Substitutions in an antibody Fv directed against an archaeal Rieske domain-containing protein

The target was a Rieske domain-containing protein from Archaea, with the sequence: MRWIKTVNITDIKNEEIFSLDLEGREMMLIKKNTEVFALDRICTHERADLSMGFLNEDSVTCPLHLSQFEFETGKALNPPAEGSLKSYKVKIEENVIYVLVD

The starting Fv, numbered sequentially along each of its heavy and light chains, was: VH: EVQLVQSGAEVKKPGASVKVSCKASGYTEDILIIHWVRQAPGQGLEWIGGILVVLGLTKYRQKFQGRVTMTADTSTSTVYMELSSLRSEDTAVYYCARQYLHEEDGELTYYFDVWGQGTLVTVSS VL: DVQVTQSPSSLSASVGDRVTITCRSSQSLLTVSGKDYLSWYLHKPGKAPQLLIYEASNRASGVPDRFSGSGSGTDFTLTISSLQPEDFATYYCMQLSYSPYTFGQGTKVEIK

Predicted complex (target, then binder):
């Protein structure tokens, strides 16, 4: 497991989905106030790109079939998706966001 | 066939608000996503934001955050865009547009396919 | 934000001319799914924008085959193989790969 440098926290707007491809991993960063969450970006149901999704208070909604995923844990909150998104540990040092990958 | 019909032109004073409607018809899908785009005189097209109608979830371009509100009435398939604290630079034709979204064999297809006729909003003293 | 910049800003052409318009993105639009979500629109005053091309190269339904799109990554081209009288308009590229969605500044195609 290792920390990988991504982007500066100022590159991510509050309550927007920031897409990134990190070593072949299709990921997203979501900034909520002072917190940043890192998740797989591809919906587990029919592989929709969640960067086109909609955020509510605690989750991202896939626009294809309305599966919702909690951004803190990646947990699938409702069908048709049954599999959770992988959630990644995040740290911020000197305004740079790092993601822990296997 | 999908159609989007918008409300009529509006004339407003600076500091007022405007609420434009966009009624969708002719679609059979359970999911409707409507975006708003504007064009000021002599300017290009500018995306404002969008709404996932069934859940009322929105996303807005940051420059409009705090001044724009998008809502939906799912029973009439009508979306509303309200822009507050109007300025002269908000004078524009406002369009609604449907986002087509389809997935097949792991490939996602999406684009804005159907547009409303436009609503002129004029902000003048 | 991803910026898309069109060239030229305007051009004059005659009916029958081959016209090319370029769109350059400030970052690659090619997603890991292998698609560039770049669209081209035709826009005339007083009318709604009309979709011509989606995903860089796919012609929308009902669009004449004189319109074609090409490119990937950061550089995209709309080509009109033989300009018709109804094609005098302003053309916009739009990227939908990354929010916020952004348009090019437009290319006005005028009669010579």
């Amino acid at each position: 497991m290792r920390w990988i440098k991504t982007v500066n926290i100022t590159d991510i707007k509050n309550e927007e989905i920031f897409s990134l491809d990190l070593e072949g991993r299709e990921m997203m960063l979501i900034k909520k106030n002072t917190e940043v969450f890192a998740l797989d970006r591809i919906c587990t149901h029919e592989r929709a790109d969640l960067s086109m999704g909609f955020l509510n208070e605690d989750s991202v909604t896939c626009p294809l079939h309305l599966s919702q995923f909690e951004f803190e844990t990646g947990k699938a909150l409702n069908p048709p998706a049954e599999g959770s998104l992988k959630s990644y540990k995040v740290k911020i040092e000197e305004n740079v966001i790092y993601v822990l990958v296997d | 066939e999908v159609q989007l019909v918008q409300s009529g032109a509006e004339v407003k004073k600076p500091g007022a608000s405007v609420k434009v409607s966009c009624k969708a018809s002719g679609y059979t899908e359970d999911i409707l996503i409507i975006h708003w785009v504007r064009q000021a005189p002599g300017q290009g097209l500018e995306w404002i934001g969008g709404i996932l109608v069934v859940l009322g979830l929105t996303k807005y371009r940051q420059k409009f955050q705090g001044r724009v509100t998008m809502t939906a009435d799912t029973s009439t398939s009508t979306v509303y865009m309200e822009l507050s604290s109007l300025r002269s630079e908000d004078t524009a034709v406002y369009y609604c547009a449907r986002q087509y979204l389809h997935e097949e064999d792991g490939e996602l297809t999406y684009y804005f396919d159907v547009w409303g006729q436009g609503t002129l909003v004029t902000v003048s003293s | 934000d991803v910026q898309v910049t069109q060239s030229p800003s305007s051009l004059s052409a005659s009916v029958g001319d081959r016209v090319t318009i370029t769109c350059r993105s400030s970052q690659s639009l090619l997603t890991v799914s292998g698609k560039d979500y770049l669209s081209w629109y035709l826009h005339k005053p007083g009318k709604a924008p009309q979709l011509l091309i989606y995903e860089a190269s796919n012609r929308a339904s009902g669009v004449p085959d004189r319109f074609s799109g090409s490119g990937s990554g950061t550089d995209f081209t709309l080509t009109i193989s033989s300009l018709q009288p109804e094609d005098f308009a302003t053309y916009y590229c739009m990227q939908l790969s990354y929010s916020p969605y952004t348009f090019g500044q437009g290319t006005k195609v005028e009669i010579k």

All structures and changes in binding described here were computational predictions, not experimental observations.

The first design changed T to L at light position 31, in CDR-L1. Computed binding to the target was essentially unaltered. Light T31 had made no steady contact, and the leucine only grazed target D49, so the added hydrocarbon apparently found little to pack against. The starting Fv remained the running best.

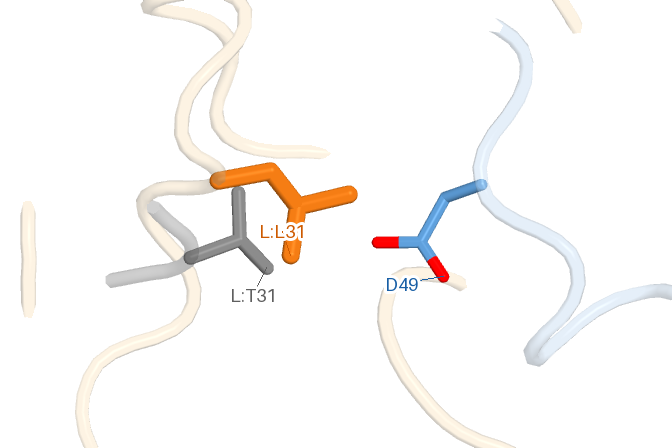
T to L at light position 31 beside target D49, with the old side chain in gray, the new one in orange and the target in blue. Here and below, any dashes link polar atoms that lie close in one sampled model; only those that persist from model to model count as bonds in the text.

With V to L at light position 32 in place, the binder roughly matched the running best in predicted binding. This CDR-L1 valine had rested against target D21 and E26, whereas leucine met only E26. A longer aliphatic chain presumably had little to offer these acidic residues, and it was not kept.

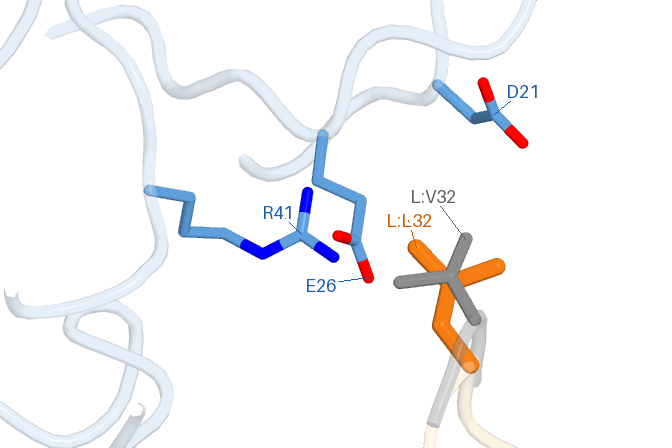
V to L at light position 32, with target D21, E26 and R41.

Introduced into CDR-H2, L to W at heavy position 52 gave a predicted affinity that was severely compromised. Heavy L52 had lain against target F54 and L66, a good hydrophobic match. The variant could not be placed reliably on the target, so its contacts were unknown, although the indole may have been too bulky for the site. Leucine was retained.

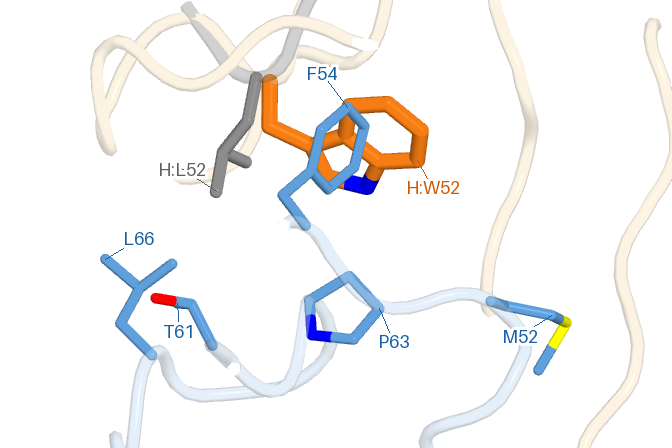
L to W at heavy position 52, laid onto the earlier design's pose, with target M52, F54, T61, P63 and L66.

As modelled, E to Y at heavy position 103, in CDR-H3, was of little consequence for binding. The glutamate had touched target E46 and L64, bringing like charges close together. Tyrosine removed that pairing, kept those contacts, reached target R47 and hydrogen-bonded to the E46 backbone. The contacts did not explain why this brought no gain, and the substitution was set aside.

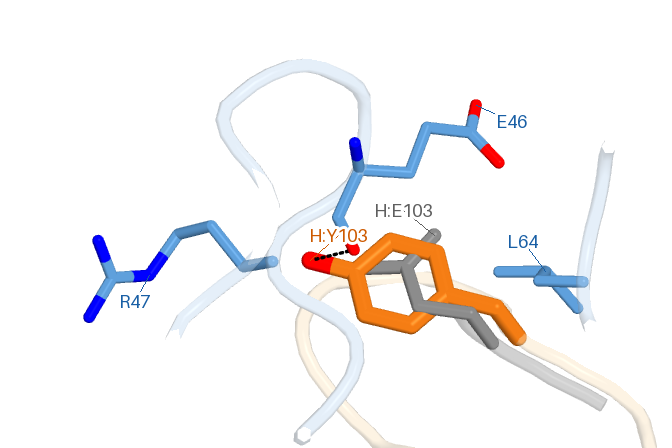
E to Y at heavy position 103, with target E46, R47 and L64.

The next design, V to F at light position 32, was predicted to be neutral for binding. Like leucine, phenylalanine stayed against target E26 and lost target D21. This part of CDR-L1 seemed to tolerate larger hydrophobic side chains without benefiting from them, and valine stayed.

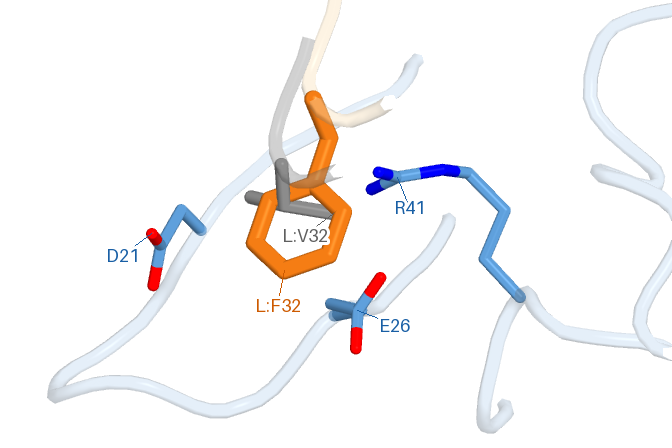
V to F at light position 32, with target D21, E26 and R41.

For I to T at heavy position 31 together with I to F at heavy position 33, both in CDR-H1, the computed result was much weaker binding. Heavy I31 had packed against target L64 and L66, but the smaller, polar threonine only brushed L66. Heavy F33 kept the contact with target F54 and added P63, while heavy L108 lost target M52. Either reduced hydrophobic cover or crowding by the ring could have been responsible. Neither substitution was kept.

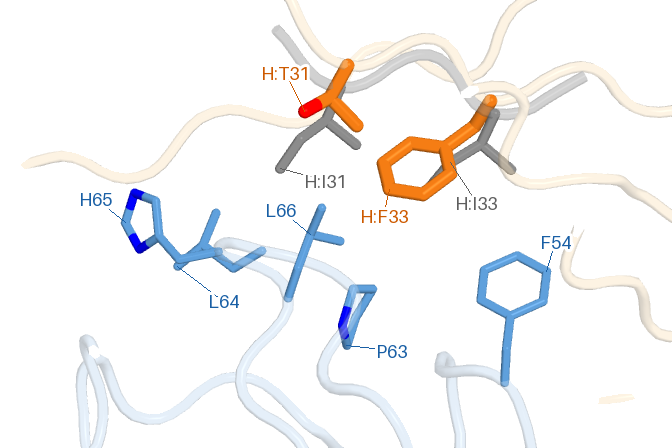
I to T at heavy position 31 and I to F at heavy position 33, with target F54, P63, L64, H65 and L66.

With L to V at heavy position 108 and Y to S at heavy position 110 in place, the binder was predicted to outperform the running best. Both original CDR-H3 residues had leaned on target M52. Heavy S110 still did, heavy V108 met target A48 instead, and light Y37 newly reached M52. Smaller side chains may have let the light chain settle against the methionine, though their separate effects were not resolved. This design became the running best.

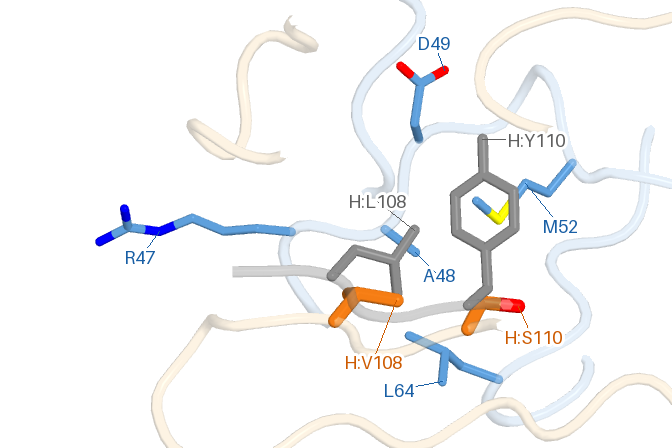
L to V at heavy position 108 and Y to S at heavy position 110, with target R47, A48, D49, M52 and L64.

Introduced together, E to N at heavy position 103 and Y to F at light position 37 gave a lower predicted affinity. The asparagine removed the charge near target E46, hydrogen-bonded to its side chain and backbone, and still packed against E46 and L64. In CDR-L1, light F37 lacked the tyrosine hydroxyl but remained on target M52. These contacts did not account for the loss, and the pair was dropped.

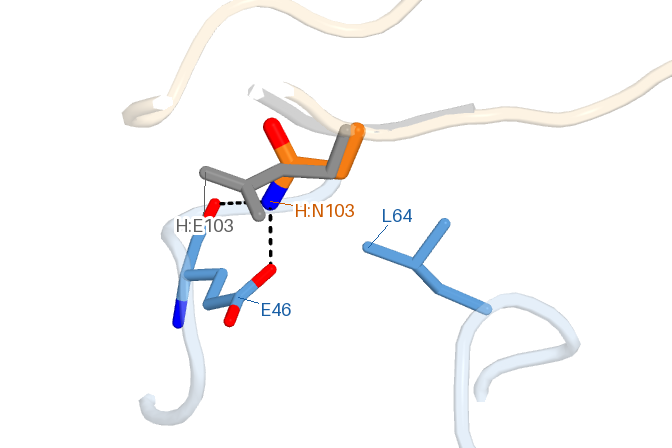
E to N at heavy position 103, with target E46 and L64.

In the prediction, S to N at light position 99, in CDR-L3, was a gain for binding. Serine had only skimmed target E16 and S51. Asparagine packed against E16 and hydrogen-bonded to the backbone of target I17 and S51, suggesting that its amide bridged main-chain groups that serine was too short to engage. Although heavy K59 lost its hydrogen bond to the target M52 backbone, this design became the running best.

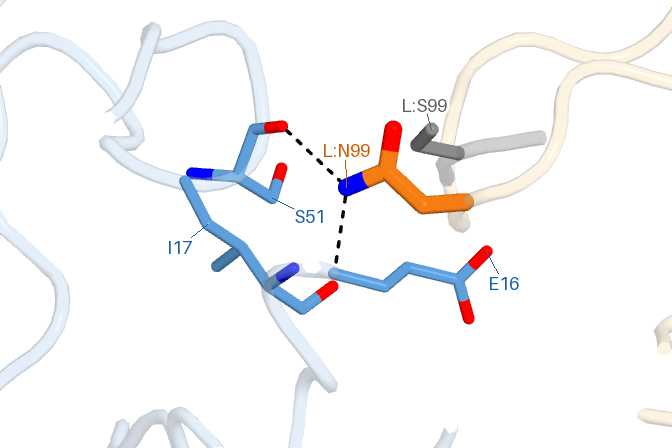
S to N at light position 99, with target E16, I17 and S51.

A design combining L to Y at heavy position 101 with L to I at light position 96 was predicted to be destabilizing for binding. In CDR-H3, tyrosine kept the leucine's contacts with target P63 and L64, added A48 and M52, and hydrogen-bonded to the D49 backbone. In CDR-L3, light I96 touched target M52 as leucine had. The broader contacts left the loss unexplained, and neither substitution was carried forward.

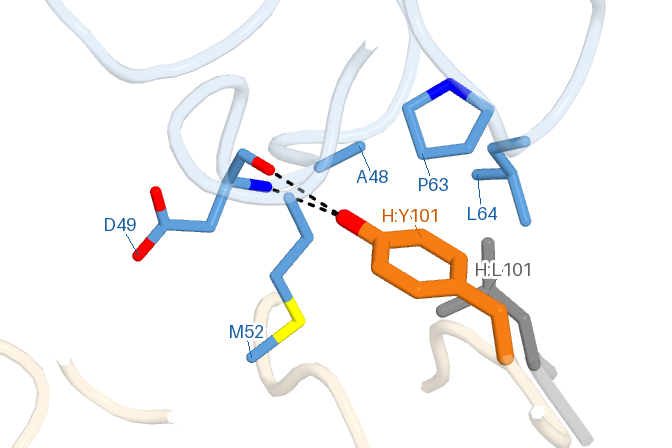
L to Y at heavy position 101, with target A48, D49, M52, P63 and L64.

Computed binding for L to E at heavy position 52 was far weaker. Glutamate still lay against target F54 and L66, probably at the cost of stripping water from a carboxylate on a nonpolar surface. Heavy L101 also lost target L64. New packing of heavy L55 against L66, and hydrogen bonds from heavy K59 to the backbone of target M52 and G53, did not compensate. Leucine was retained.

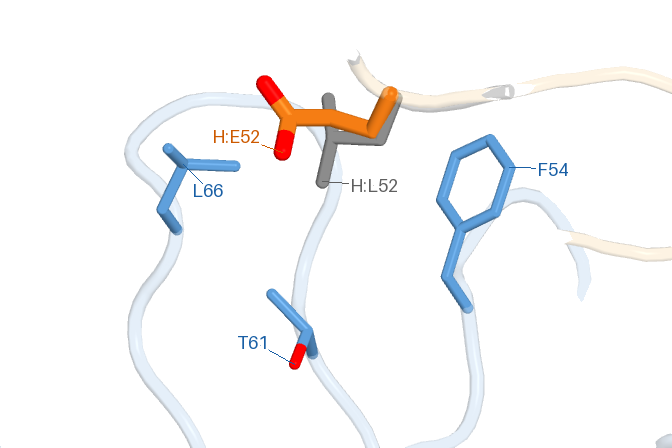
L to E at heavy position 52, with target F54, T61 and L66.

With V to I at heavy position 54 in place, the binder was predicted to be about level with the running best. Either side chain rested on target L66 from CDR-H2, so the extra carbon appeared to fit without adding anything useful. The running best was unchanged.

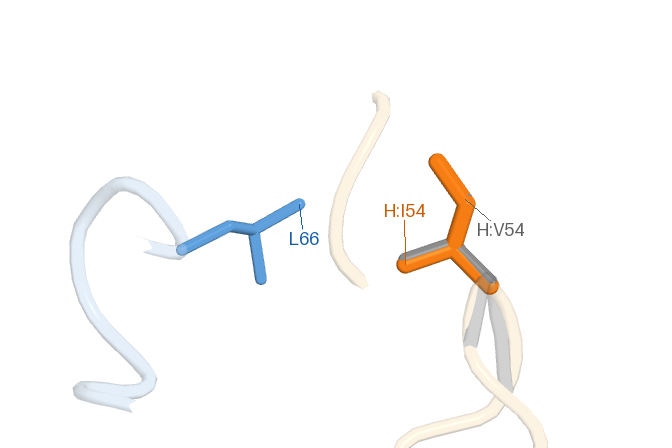
V to I at heavy position 54, with target L66.

Introduced alone, N to T at light position 99 gave a sharply reduced predicted affinity. Threonine made only glancing contact with target E16 and lacked the hydrogen bonds to the I17 and S51 backbone. Nearby, light L96 lost target M52 and light Y98 lost target S19, although heavy I31 regained target L64. The short, branched side chain seemed unable to anchor CDR-L3 as the amide had, and asparagine stayed.

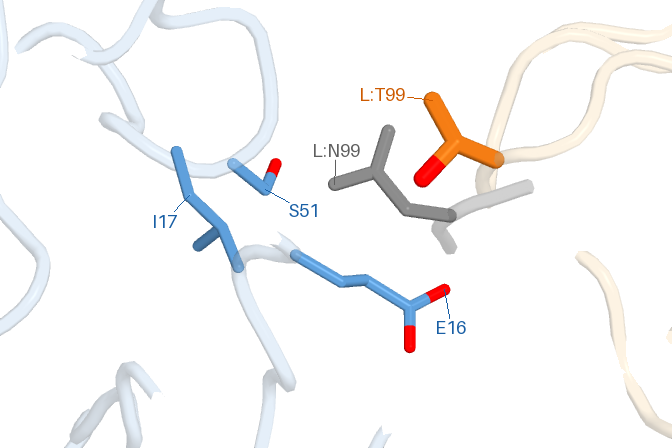
N to T at light position 99, with target E16, I17 and S51.

As modelled, E to Y at heavy position 103 with N to S at light position 99 was a loss for binding. Heavy Y103 packed against target E46 and L64, this time without a hydrogen bond. Light S99 merely brushed target E16, I17 and S51, and heavy K59 recovered its bond to the target M52 backbone. Because the tyrosine had earlier been neutral and asparagine had surpassed serine, the reversion was the likelier cause. The design was not kept.

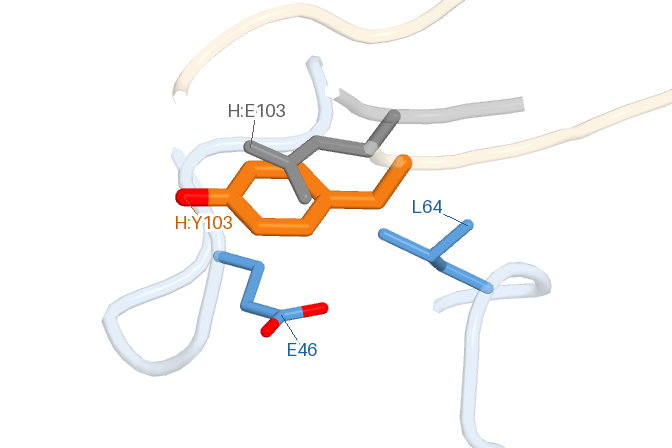
E to Y at heavy position 103, with target E46 and L64.

The next design paired I to L at heavy position 33 with T to A at heavy position 58 and was predicted to destabilize binding. Heavy L33 kept target F54 and added P63. In CDR-H2, threonine had lightly touched target F54 and L55, and alanine grazed only F54. Further away, light L96 lost target M52 and light N99 lost its bond to the target I17 backbone. This suggested a shift in how the Fv sat, attributable to neither substitution alone, and both were discarded.

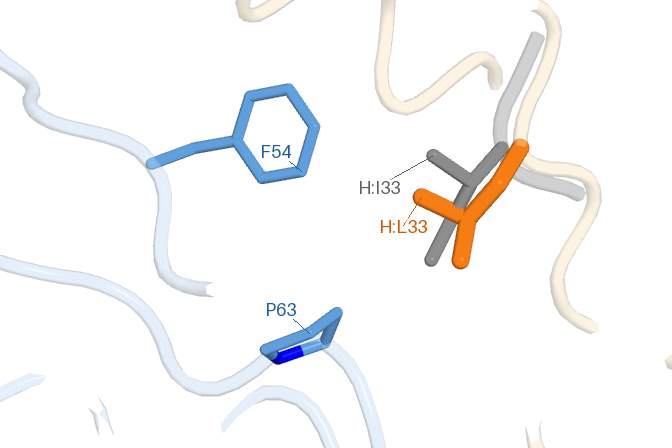
I to L at heavy position 33, with target F54 and P63.

For L to M at heavy position 52 with L to Y at heavy position 55, computed binding was much weaker. Heavy L52 had packed against target F54 and L66, while heavy L55 had just reached target T61, L66 and Q68. No dependable structure of the variant complex emerged. The result was consistent with the earlier sensitivity of heavy position 52, but the bulky tyrosine could also have contributed. Both leucines were retained.

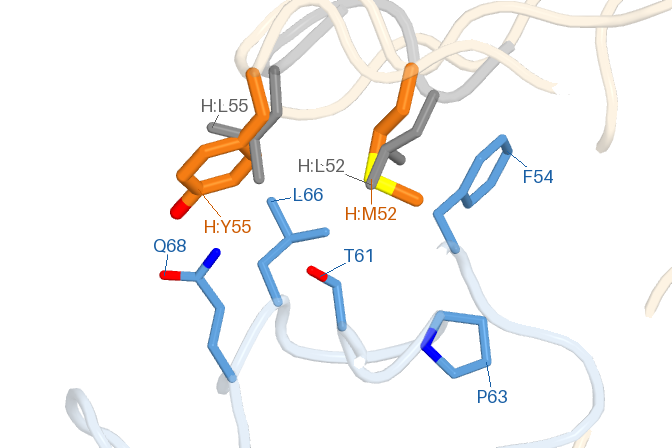
L to M at heavy position 52 and L to Y at heavy position 55, with target F54, T61, P63, L66 and Q68.

With I to L at heavy position 33 and N to L at light position 99 in place, the binder fell far below the running best in predicted binding. Heavy L33 again met target F54 and P63. Light L99 still packed against target E16, but its nonpolar side chain could not hydrogen-bond to I17 or S51. Light L96 lost target M52, while heavy K59 regained its bond to that residue's backbone. The missing amide plausibly explained why this loss exceeded that of the other heavy L33 design. The pair was rejected.

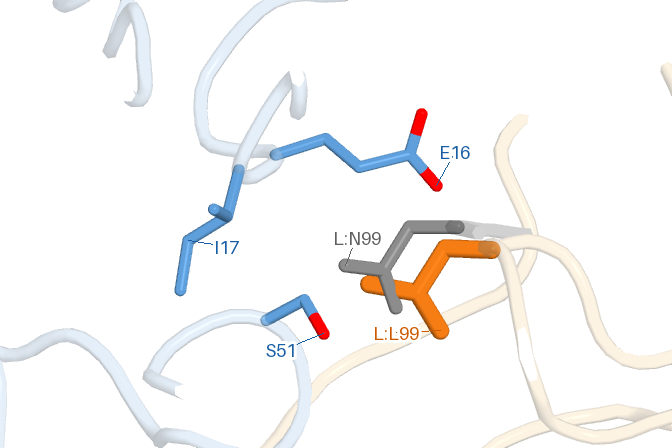
N to L at light position 99, with target E16, I17 and S51.

Introduced together, E to P at heavy position 103 and S to G at light position 97 gave a greatly compromised predicted affinity. Proline left target E46 and scarcely reached L64, while glycine, like serine, only skimmed target S19 and S51. Light N99 lost its bond to the S51 backbone, although heavy K59 bonded to the target G53 backbone and heavy V108 gained target M52 and L64. Proline restricts a backbone and glycine loosens it, so either CDR3 loop may have been disturbed. Neither substitution was kept.

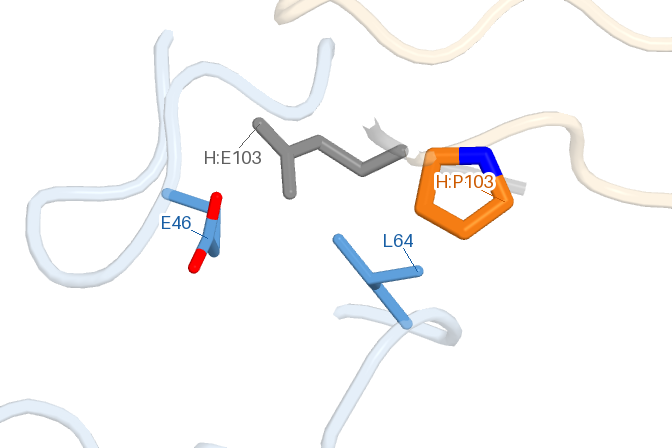
E to P at heavy position 103, with target E46 and L64.

The best design overall carried L to V at heavy position 108, Y to S at heavy position 110 and S to N at light position 99. It was predicted to bind far better than the starting Fv, and its interface was modelled with confidence.

Its sequence was: VH: EVQLVQSGAEVKKPGASVKVSCKASGYTEDILIIHWVRQAPGQGLEWIGGILVVLGLTKYRQKFQGRVTMTADTSTSTVYMELSSLRSEDTAVYYCARQYLHEEDGEVTSYFDVWGQGTLVTVSS VL: DVQVTQSPSSLSASVGDRVTITCRSSQSLLTVSGKDYLSWYLHKPGKAPQLLIYEASNRASGVPDRFSGSGSGTDFTLTISSLQPEDFATYYCMQLSYNPYTFGQGTKVEIK

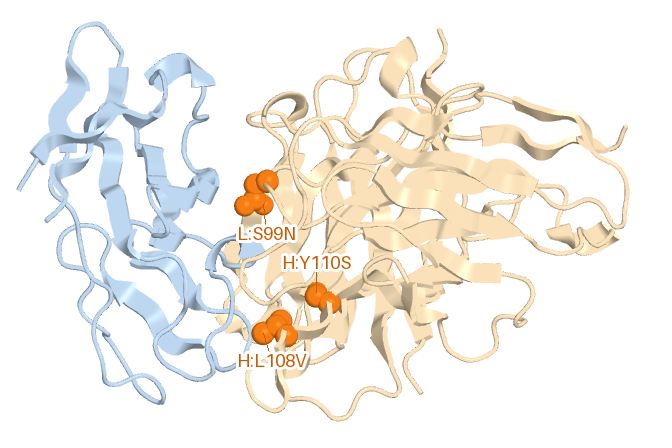
The whole final complex, with the target in pale blue, the binder in pale orange and the side chains that differ from the start as orange spheres.

Taken together, the predictions favored medium-sized aliphatic side chains over the hydrophobic surface formed by target F54, P63, L64 and L66. Heavy I31, I33, L52, V54, L57 and L101 supplied these, with leucine clearly preferred over tryptophan or glutamate at heavy position 52. Around target A48 and M52, they favored the compact pair of heavy V108 and S110, with light Y37 and L96 also against the methionine. At light position 99 they favored asparagine, whose amide reached the backbone of target I17 and S51.

The predictions argued against bulk or negative charge at heavy position 52, and against replacing the amide at light position 99. More tentatively, since these appeared only in pairs, they disfavored aromatic rings at heavy positions 33, 55 and 101, proline at heavy position 103 and glycine at light position 97. Larger hydrophobic residues at light positions 31 and 32 or heavy position 54 brought no expected benefit, nor did removing the like charge beside target E46. Preserving the aliphatic packing and the asparagine's hydrogen bonds was favored over simply adding contacts.